# Editing a minibinder against a Clostridium phage head-tail adaptor

The target is a phage head-tail adaptor from Clostridium, or possibly one domain of it.

Target sequence: MPRVDNFKIQAHEFRAPIEIQRADIEDDEDNIPTYSNWQTLLKTKARVKTNKDDEEAMLQGEGDIIIKTFTIRARKDITIRKSDRIVYKNKIFDIKSVEDVQEKGIFIVIKGEYRGLDINEYSD

The site combines a helical stretch of the target (Ala11, His12), strand residues (Lys45, Arg73, Ile106, Phe107) and loop residues including Phe7, Gln10, Phe14, Lys104 and Gly105.

The binder is a helical minibinder of 66 residues, which at first has no reliable placement on the target.

Starting sequence: QHQQKEKIYNKLIDIFDQYFDQLDQLDDQLEQNDDQQQQAELKIKKRYVERKIDRLMRELQRVAQQ

In silico complex, binder last:
Amino acid sequence: MPRVDNFKIQAHEFRAPIEIQRADIEDDEDNIPTYSNWQTLLKTKARVKTNKDDEEAMLQGEGDIIIKTFTIRARKDITIRKSDRIVYKNKIFDIKSVEDVQEKGIFIVIKGEYRGLDINEYSD
Amino acid sequence: QHQQKEKIYNKLIDIFDQYFDQLDQLDDQLEQNDDQQQQAELKIKKRYVERKIDRLMRELQRVAQQ
């Protein structure tokens, strides 16, 4: 019975605009992957929770690292990868995990990590 | 029967997606609109759509558990 707690998520909580981006990935001369041409994969509205209230954020002292949990509705035509990134309020979040809530195909929970890189401060 | 269950589930997902798109459009309209009377009307529509989504989420869960 308690495994349905994620279905207590209410529609009014999905208000934050985010953008999920995907890059072209090419290996360089040393077989090290490089990322270029970050393009919009999906623009959606998310529920955003700050990891300060998440027990996984108990590791204090990580400096300027901010961890946020993004919940979005699942898409049939799009699979989100850990190599994708999230732009939220012009901040770039690296994706650390992607989980299908209870494997129901309704919501995806993404853990993102911000390490100080903003979208407007990096240009190619 | 399991094929019928999957068809019902997929149809509910499509309806759920349509209402969520509508909710997203209402949120965008609320951000762009400064008229207090239109804001009140949009908020009423938004609450109605939110209630439909919440009911659909519960129905999706019920069908998935059968």

Every structure and change in binding described here comes from computation rather than measurement. Each round edits the parent, meaning the best design so far, and is compared with it.

## Round 1

What follows from changing the binder's phenylalanine 20 to tryptophan in helix 1 and methionine 57 to leucine in helix 2? Neither old residue has contacts that can be assigned.

The variant comes out ahead in the prediction and becomes the parent. Trp20 lies against the target's Ala11, Phe14, Arg73 and Phe107, and Leu57 also meets Phe107. The larger ring plausibly covers this mostly nonpolar patch better, though either edit could contribute.

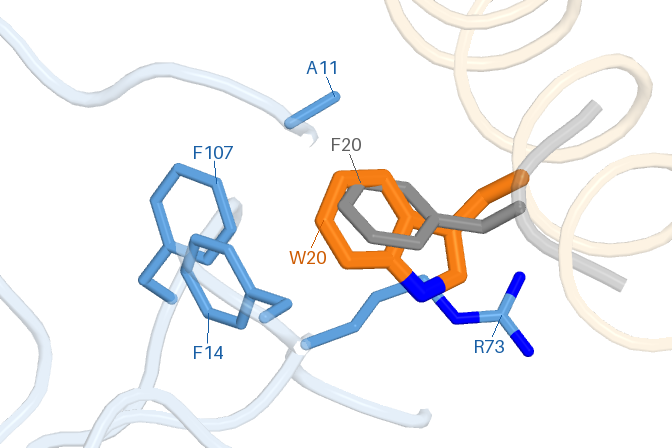
Phenylalanine 20 to tryptophan beside target Ala11, Phe14, Arg73 and Phe107, with the old side chain gray, the new one orange and target residues blue. In every panel, a dashed line is a polar contact in that particular model; the discussion ignores those that don't recur across predictions.

## Round 2

In helix 1, the binder's Asp17 makes a salt bridge and a backbone hydrogen bond with target Arg73, while Asp27 pairs with target Lys45. What do aspartate 17 to histidine and aspartate 27 to asparagine do?

They put the design far ahead in the prediction, and both are carried forward. His17 keeps the backbone bond, rests against Arg73, and hydrogen bonds to both that arginine and the backbone of target Gly105. Asn27 only grazes Lys45.

Elsewhere, binder Asp24 gains a salt bridge with Arg73, and binder Lys46 is no longer near the like-charged target Arg15. Binder Tyr9 loses a hydrogen bond to the backbone of target Lys104, and binder Leu60 leaves target Ile106. A ring that both packs and hydrogen bonds probably suits position 17, but its effect is not isolated.

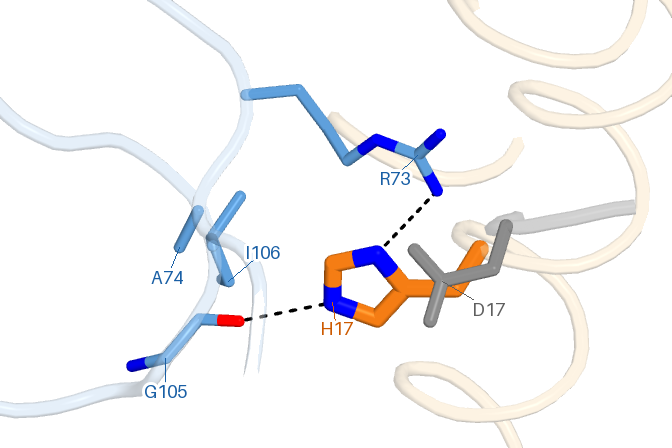
Aspartate 17 to histidine, with target Arg73, Ala74, Gly105 and Ile106.

## Round 3

The binder's Trp20 now covers target Phe14, Arg73 and Phe107, and Asn27 brushes target Lys45. How do tryptophan 20 to histidine and asparagine 27 to alanine fare?

The pair falls far behind in the prediction, and the binder can no longer be placed reliably. Since Asn27 touches so little, the smaller, more polar ring at position 20 is the likelier cause.

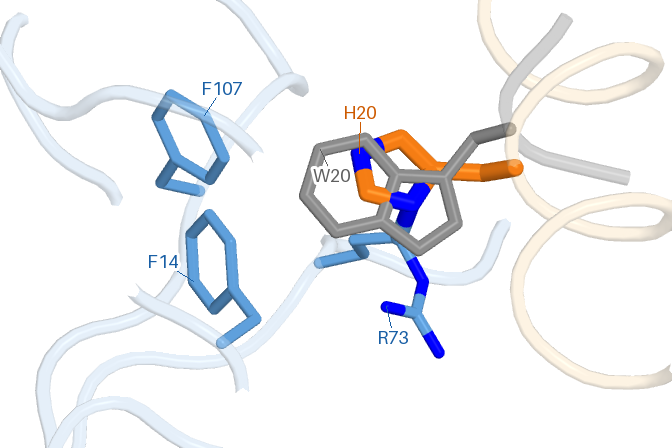
Tryptophan 20 to histidine, with target Phe14, Arg73 and Phe107.

## Round 4

What about aspartate 21 to histidine, glutamate 50 to asparagine and aspartate 54 to tryptophan? The binder's Asp21 forms a salt bridge with target Arg73. In helix 2, Glu50 lies against target Ala11 and His12, while Asp54 touches target Gln10 and hydrogen bonds to the Ala11 backbone.

This variant comes out far behind, with no dependable predicted arrangement. Losing a charge beside Arg73 may hurt, as may crowding a small polar site with tryptophan, but the edits cannot be separated.

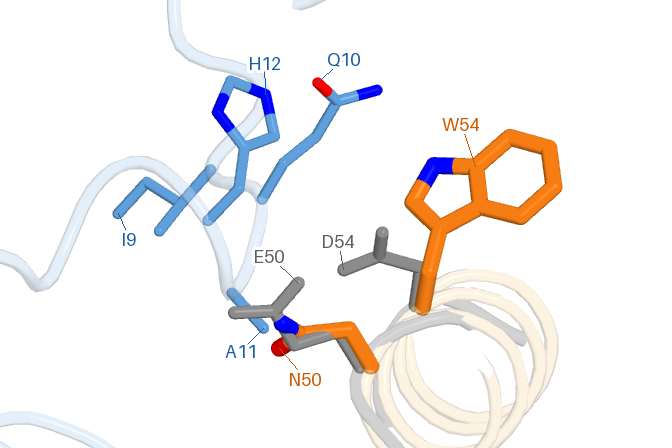
Aspartate 54 to tryptophan and glutamate 50 to asparagine, laid onto the parent's pose beside target Ile9, Gln10, Ala11 and His12.

## Round 5

The binder's Phe16 sits against target Arg73, Ile106 and Phe107, and its Leu57 against Phe107. Gln65, at the end of helix 2, has no lasting contact. Where do phenylalanine 16 to glutamate, leucine 57 to alanine and glutamine 65 to asparagine leave the design?

It lands far behind in the prediction, its position uncertain. A charge and a much shorter side chain probably strip the nonpolar cover from Phe107.

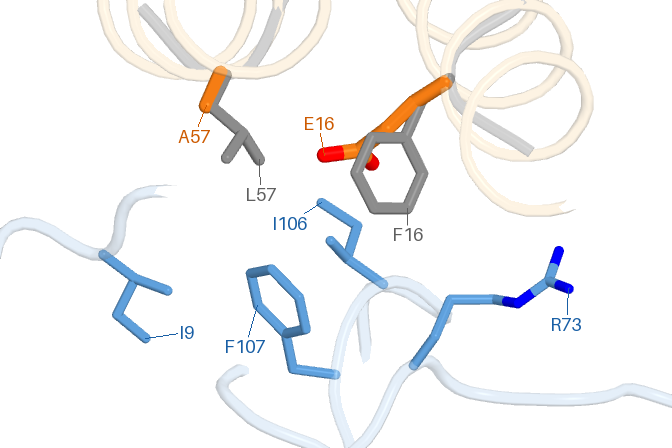
Phenylalanine 16 to glutamate and leucine 57 to alanine, laid onto the parent's pose beside target Ile9, Arg73, Ile106 and Phe107.

## Round 6

What comes of histidine 17 to glutamine with tryptophan 20 to tyrosine? The binder's His17 hydrogen bonds to target Arg73 and Gly105, and Trp20 spans target Phe14, Arg73 and Phe107.

The prediction puts this design far behind and finds no settled placement. Glutamine can still hydrogen bond and tyrosine is still aromatic, which suggests that shape and size matter at one or both positions.

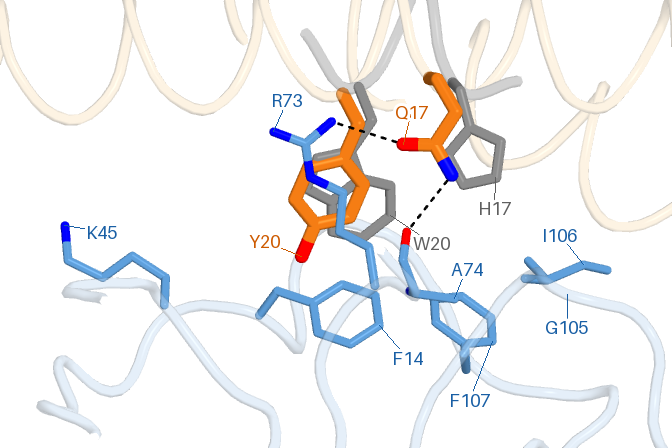
Histidine 17 to glutamine and tryptophan 20 to tyrosine, among target residues including Phe14, Arg73, Gly105 and Phe107.

## Round 7

In helix 1, the binder's Ile13 lightly touches target Lys104, Gly105 and Ile106, while in helix 2 Glu50 meets target Ala11 and His12. What is the effect of isoleucine 13 to leucine and glutamate 50 to proline?

The result is far behind the parent in the prediction. Leu13 keeps the same light contacts, but Pro50 loses His12 and scarcely reaches Ala11. Binder Tyr9 regains its bond to the Lys104 backbone and binder Asp14 pairs with target Lys76, without making up the difference. Proline is the likelier liability, since it gives up packing and can distort a helix.

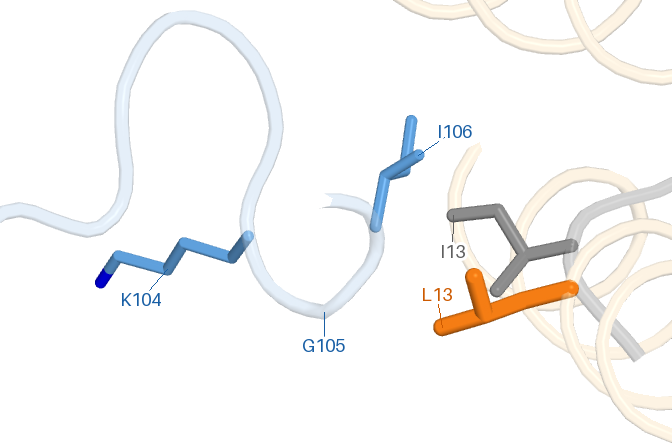
Isoleucine 13 to leucine, with target Lys104, Gly105 and Ile106.

## Round 8

How do tyrosine 9 to phenylalanine and tryptophan 20 to tyrosine compare with the parent? The binder's Tyr9, in helix 1, leans on target Lys104, and Trp20 on target Phe14, Arg73 and Phe107.

They come out far behind in the prediction, leaving no trustworthy interface. Tyrosine at position 20 is shared with round 6, which hints that its single ring replaces tryptophan poorly.

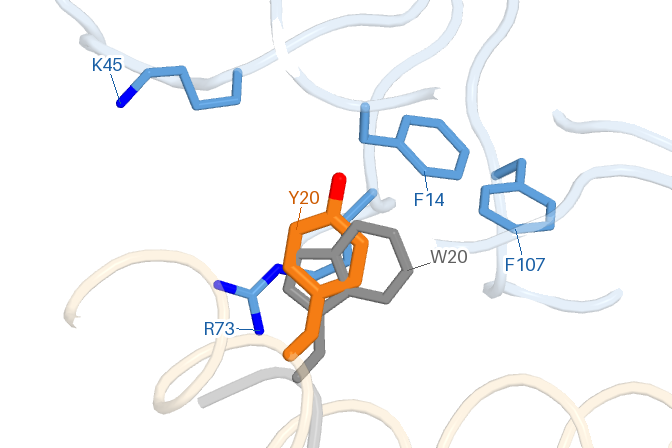
Tryptophan 20 to tyrosine, with target Phe14, Lys45, Arg73 and Phe107.

## Round 9

The binder's Trp20 touches the target's positive Arg73 as well as Phe14 and Phe107, while Gln65 has no regular partner. What happens with tryptophan 20 to aspartate and glutamine 65 to tyrosine?

The design drops far behind in the prediction and has no clear placement. Aspartate could in principle pair with arginine, but it is probably too small and polar for the neighbouring phenylalanines.

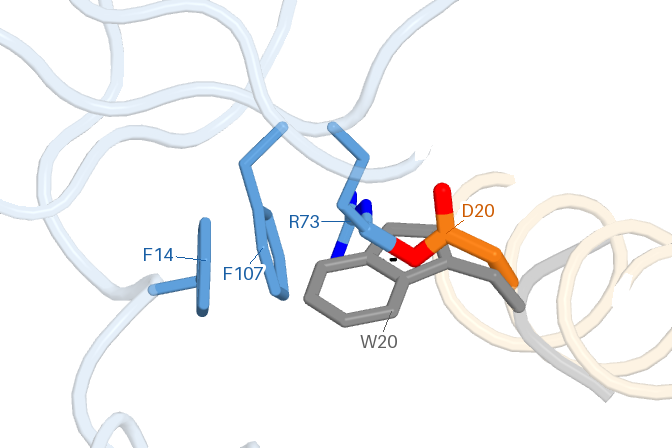
Tryptophan 20 to aspartate, with target Phe14, Arg73 and Phe107.

## Round 10

From helix 1, the binder's Asp24 and Glu31 form salt bridges with target Arg73 and Lys45 respectively. Its Asp54 meets target Gln10 and the Ala11 backbone. What do aspartate 24 to threonine, glutamate 31 to isoleucine and aspartate 54 to glutamate bring?

Together they finish far behind in the prediction, and no contacts can be assigned with confidence. Arg73 loses an acidic partner, and the longer glutamate may overshoot the backbone hydrogen bond, though neither explanation is tested alone.

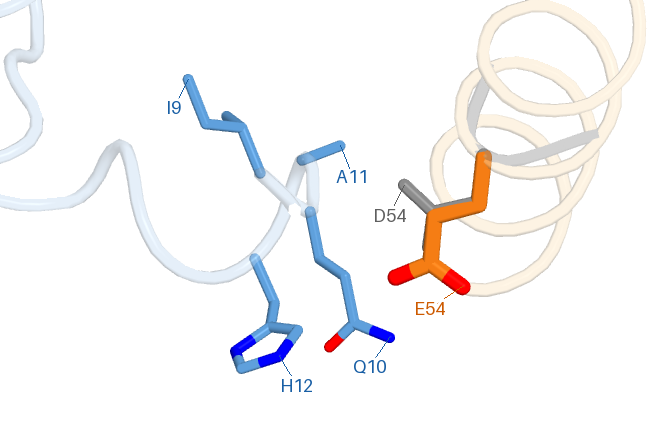
Aspartate 54 to glutamate, laid onto the parent's pose beside target Ile9, Gln10, Ala11 and His12.

## Round 11

What results from tryptophan 20 to isoleucine and aspartate 21 to glutamine? The binder's Trp20 lies across target Phe14, Arg73 and Phe107, and its Asp21 pairs with that arginine.

Far behind in the prediction, this variant lacks a reliable position on the target. Isoleucine is nonpolar but has no broad face, and glutamine cannot form a salt bridge, so both edits may loosen the fit around Arg73.

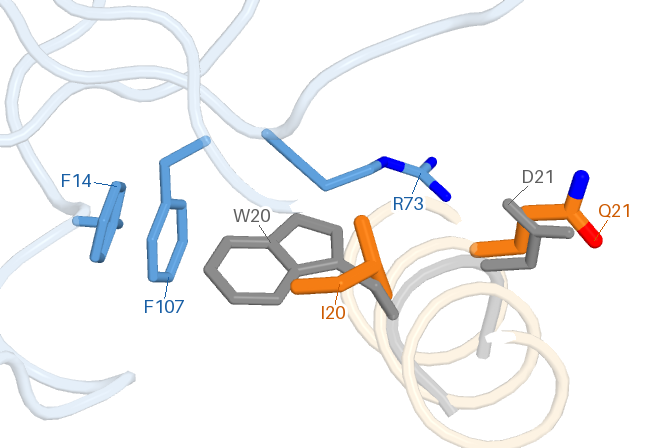
Tryptophan 20 to isoleucine and aspartate 21 to glutamine, laid onto the parent's pose beside target Phe14, Arg73 and Phe107.

## Round 12

The binder's Ile13 skims target Lys104 through Ile106, Phe16 meets target Arg73, Ile106 and Phe107, and Glu50 meets target Ala11 and His12. How does the design respond to isoleucine 13 to lysine, phenylalanine 16 to methionine and glutamate 50 to aspartate?

It comes out far behind in the prediction, with its placement unresolved. A positive charge near Lys104, the missing ring and the shorter reach at position 50 are all possible causes.

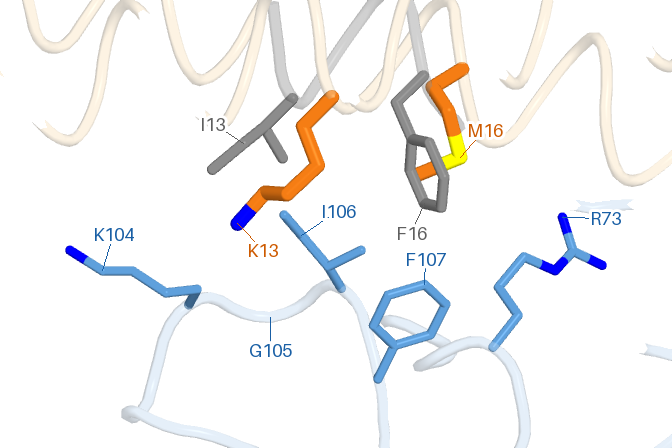
Isoleucine 13 to lysine and phenylalanine 16 to methionine, with target Arg73, Lys104, Gly105, Ile106 and Phe107.

## Round 13

Target Lys45 is brushed by the binder's Asn27 and paired with its Glu31, while binder Gln65 holds no contact. What follows asparagine 27 to aspartate, glutamate 31 to lysine and glutamine 65 to methionine?

The variant comes out behind in the prediction. Asp27 restores a salt bridge with Lys45, and neither Lys31 nor Met65 engages the target consistently. Lysine near Lys45 may be unfavourable, but trading one salt bridge for another does not clearly explain the result.

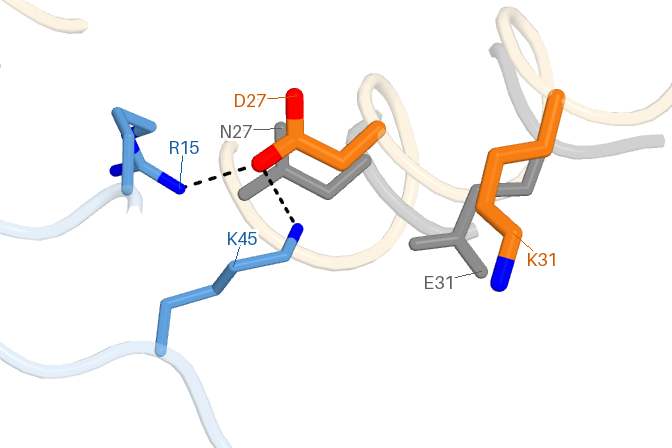
Asparagine 27 to aspartate and glutamate 31 to lysine, with target Arg15 and Lys45.

## Round 14

How do tryptophan 20 to phenylalanine and glutamine 65 to alanine fare? The binder's Trp20 reaches target Phe14, Arg73 and Phe107, whereas Gln65 touches nothing consistently.

The prediction leaves them far behind. Phe20 retains Phe14 and Arg73 but loses Phe107, and Ala65 remains unengaged. With the second edit outside the interface, this strongly suggests that tryptophan's extra reach matters.

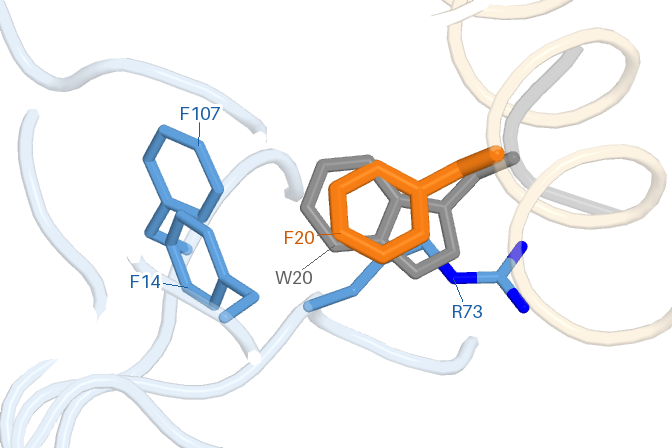
Tryptophan 20 to phenylalanine, with target Phe14, Arg73 and Phe107.

## Round 15

The binder's Trp20 and Leu57 share target Phe107, and Trp20 also meets target Phe14 and Arg73. What happens when tryptophan 20 to phenylalanine and leucine 57 to methionine restore the starting residues?

The reversal comes out far behind in the prediction. Met57 still touches Phe107, while Phe20 again meets only Phe14 and Arg73. This points to tryptophan as the likelier source of the gain in round 1, without excluding a role for leucine.

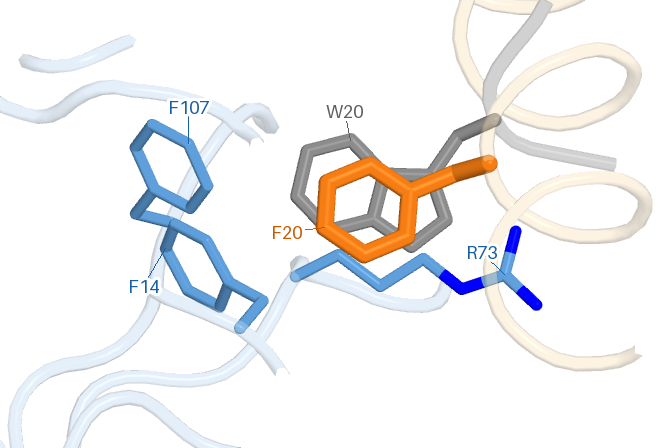
Tryptophan 20 to phenylalanine, beside target Phe14, Arg73 and Phe107.

## Round 16

The binder's Tyr9 rests on target Lys104, Glu31 pairs with target Lys45, and Gln61 in helix 2 has no persistent contact. What comes of tyrosine 9 to phenylalanine, glutamate 31 to serine and glutamine 61 to glycine?

This combination comes out ahead in the prediction, and all three edits are kept. Phe9 retains Lys104 and adds target Phe7, which binder Ala64 now also lies against and Gly61 grazes. Ser31 gives up the salt bridge, and binder His17 loses its backbone hydrogen bond to target Arg73. Nonpolar packing around Phe7 plausibly outweighs these losses, though no single edit can be credited.

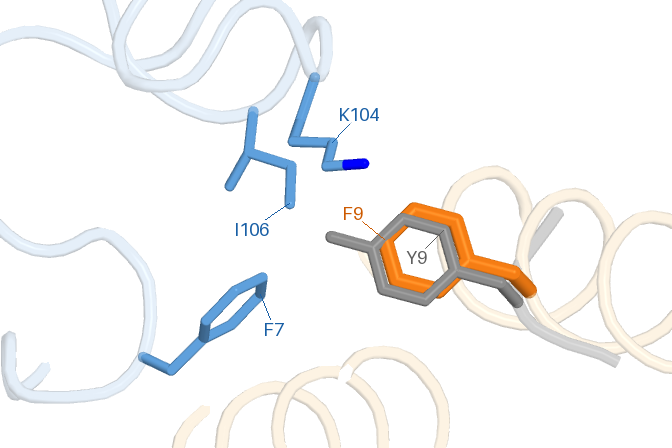
Tyrosine 9 to phenylalanine, with target Phe7, Lys104 and Ile106.

## What this target wants from a binder

The best design carries the edits of rounds 1, 2 and 16. It comes out far ahead of the start in the prediction, with a confidently modelled interface.

Final sequence: QHQQKEKIFNKLIDIFHQYWDQLDQLNDQLSQNDDQQQQAELKIKKRYVERKIDRLLRELGRVAQQ

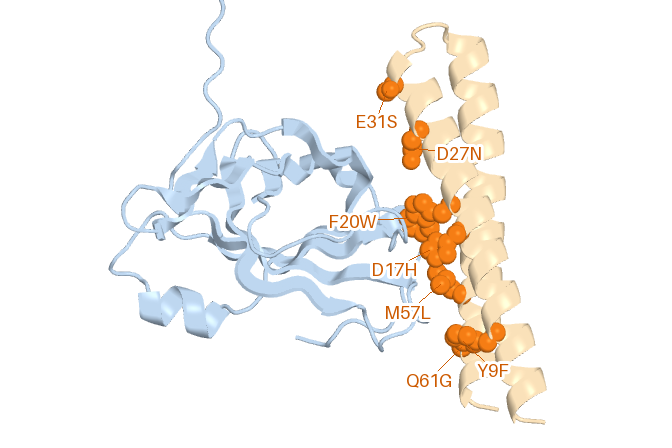
The final complex, with the target pale blue, the binder pale orange and side chains that differ from the start as orange spheres.

The predictions favor a binder that surrounds target Arg73 and covers the nonpolar surface beside it. The best-supported choice is tryptophan at binder position 20, spanning target Ala11, Phe14, Arg73 and Phe107. Nearby in helix 1, they favor an aromatic ring at 16, a hydrogen-bonding histidine at 17 and acids at 21 and 24, though this evidence comes from combined edits.

In helix 2, the favored design has nonpolar Leu57 on target Phe107, Glu50 and Ile53 on target Ala11, and the short Asp54 bonded to the Ala11 backbone. The binder's nonpolar Phe9, Leu60 and Ala64 gather around target Phe7, and its Ile13 meets target Ile106. A salt bridge to target Lys45 appears dispensable.

The predictions disfavor designs that shrink binder position 20, remove the acids at 21 or 24, put charge at 13 or 16, enlarge 54 or place proline at 50.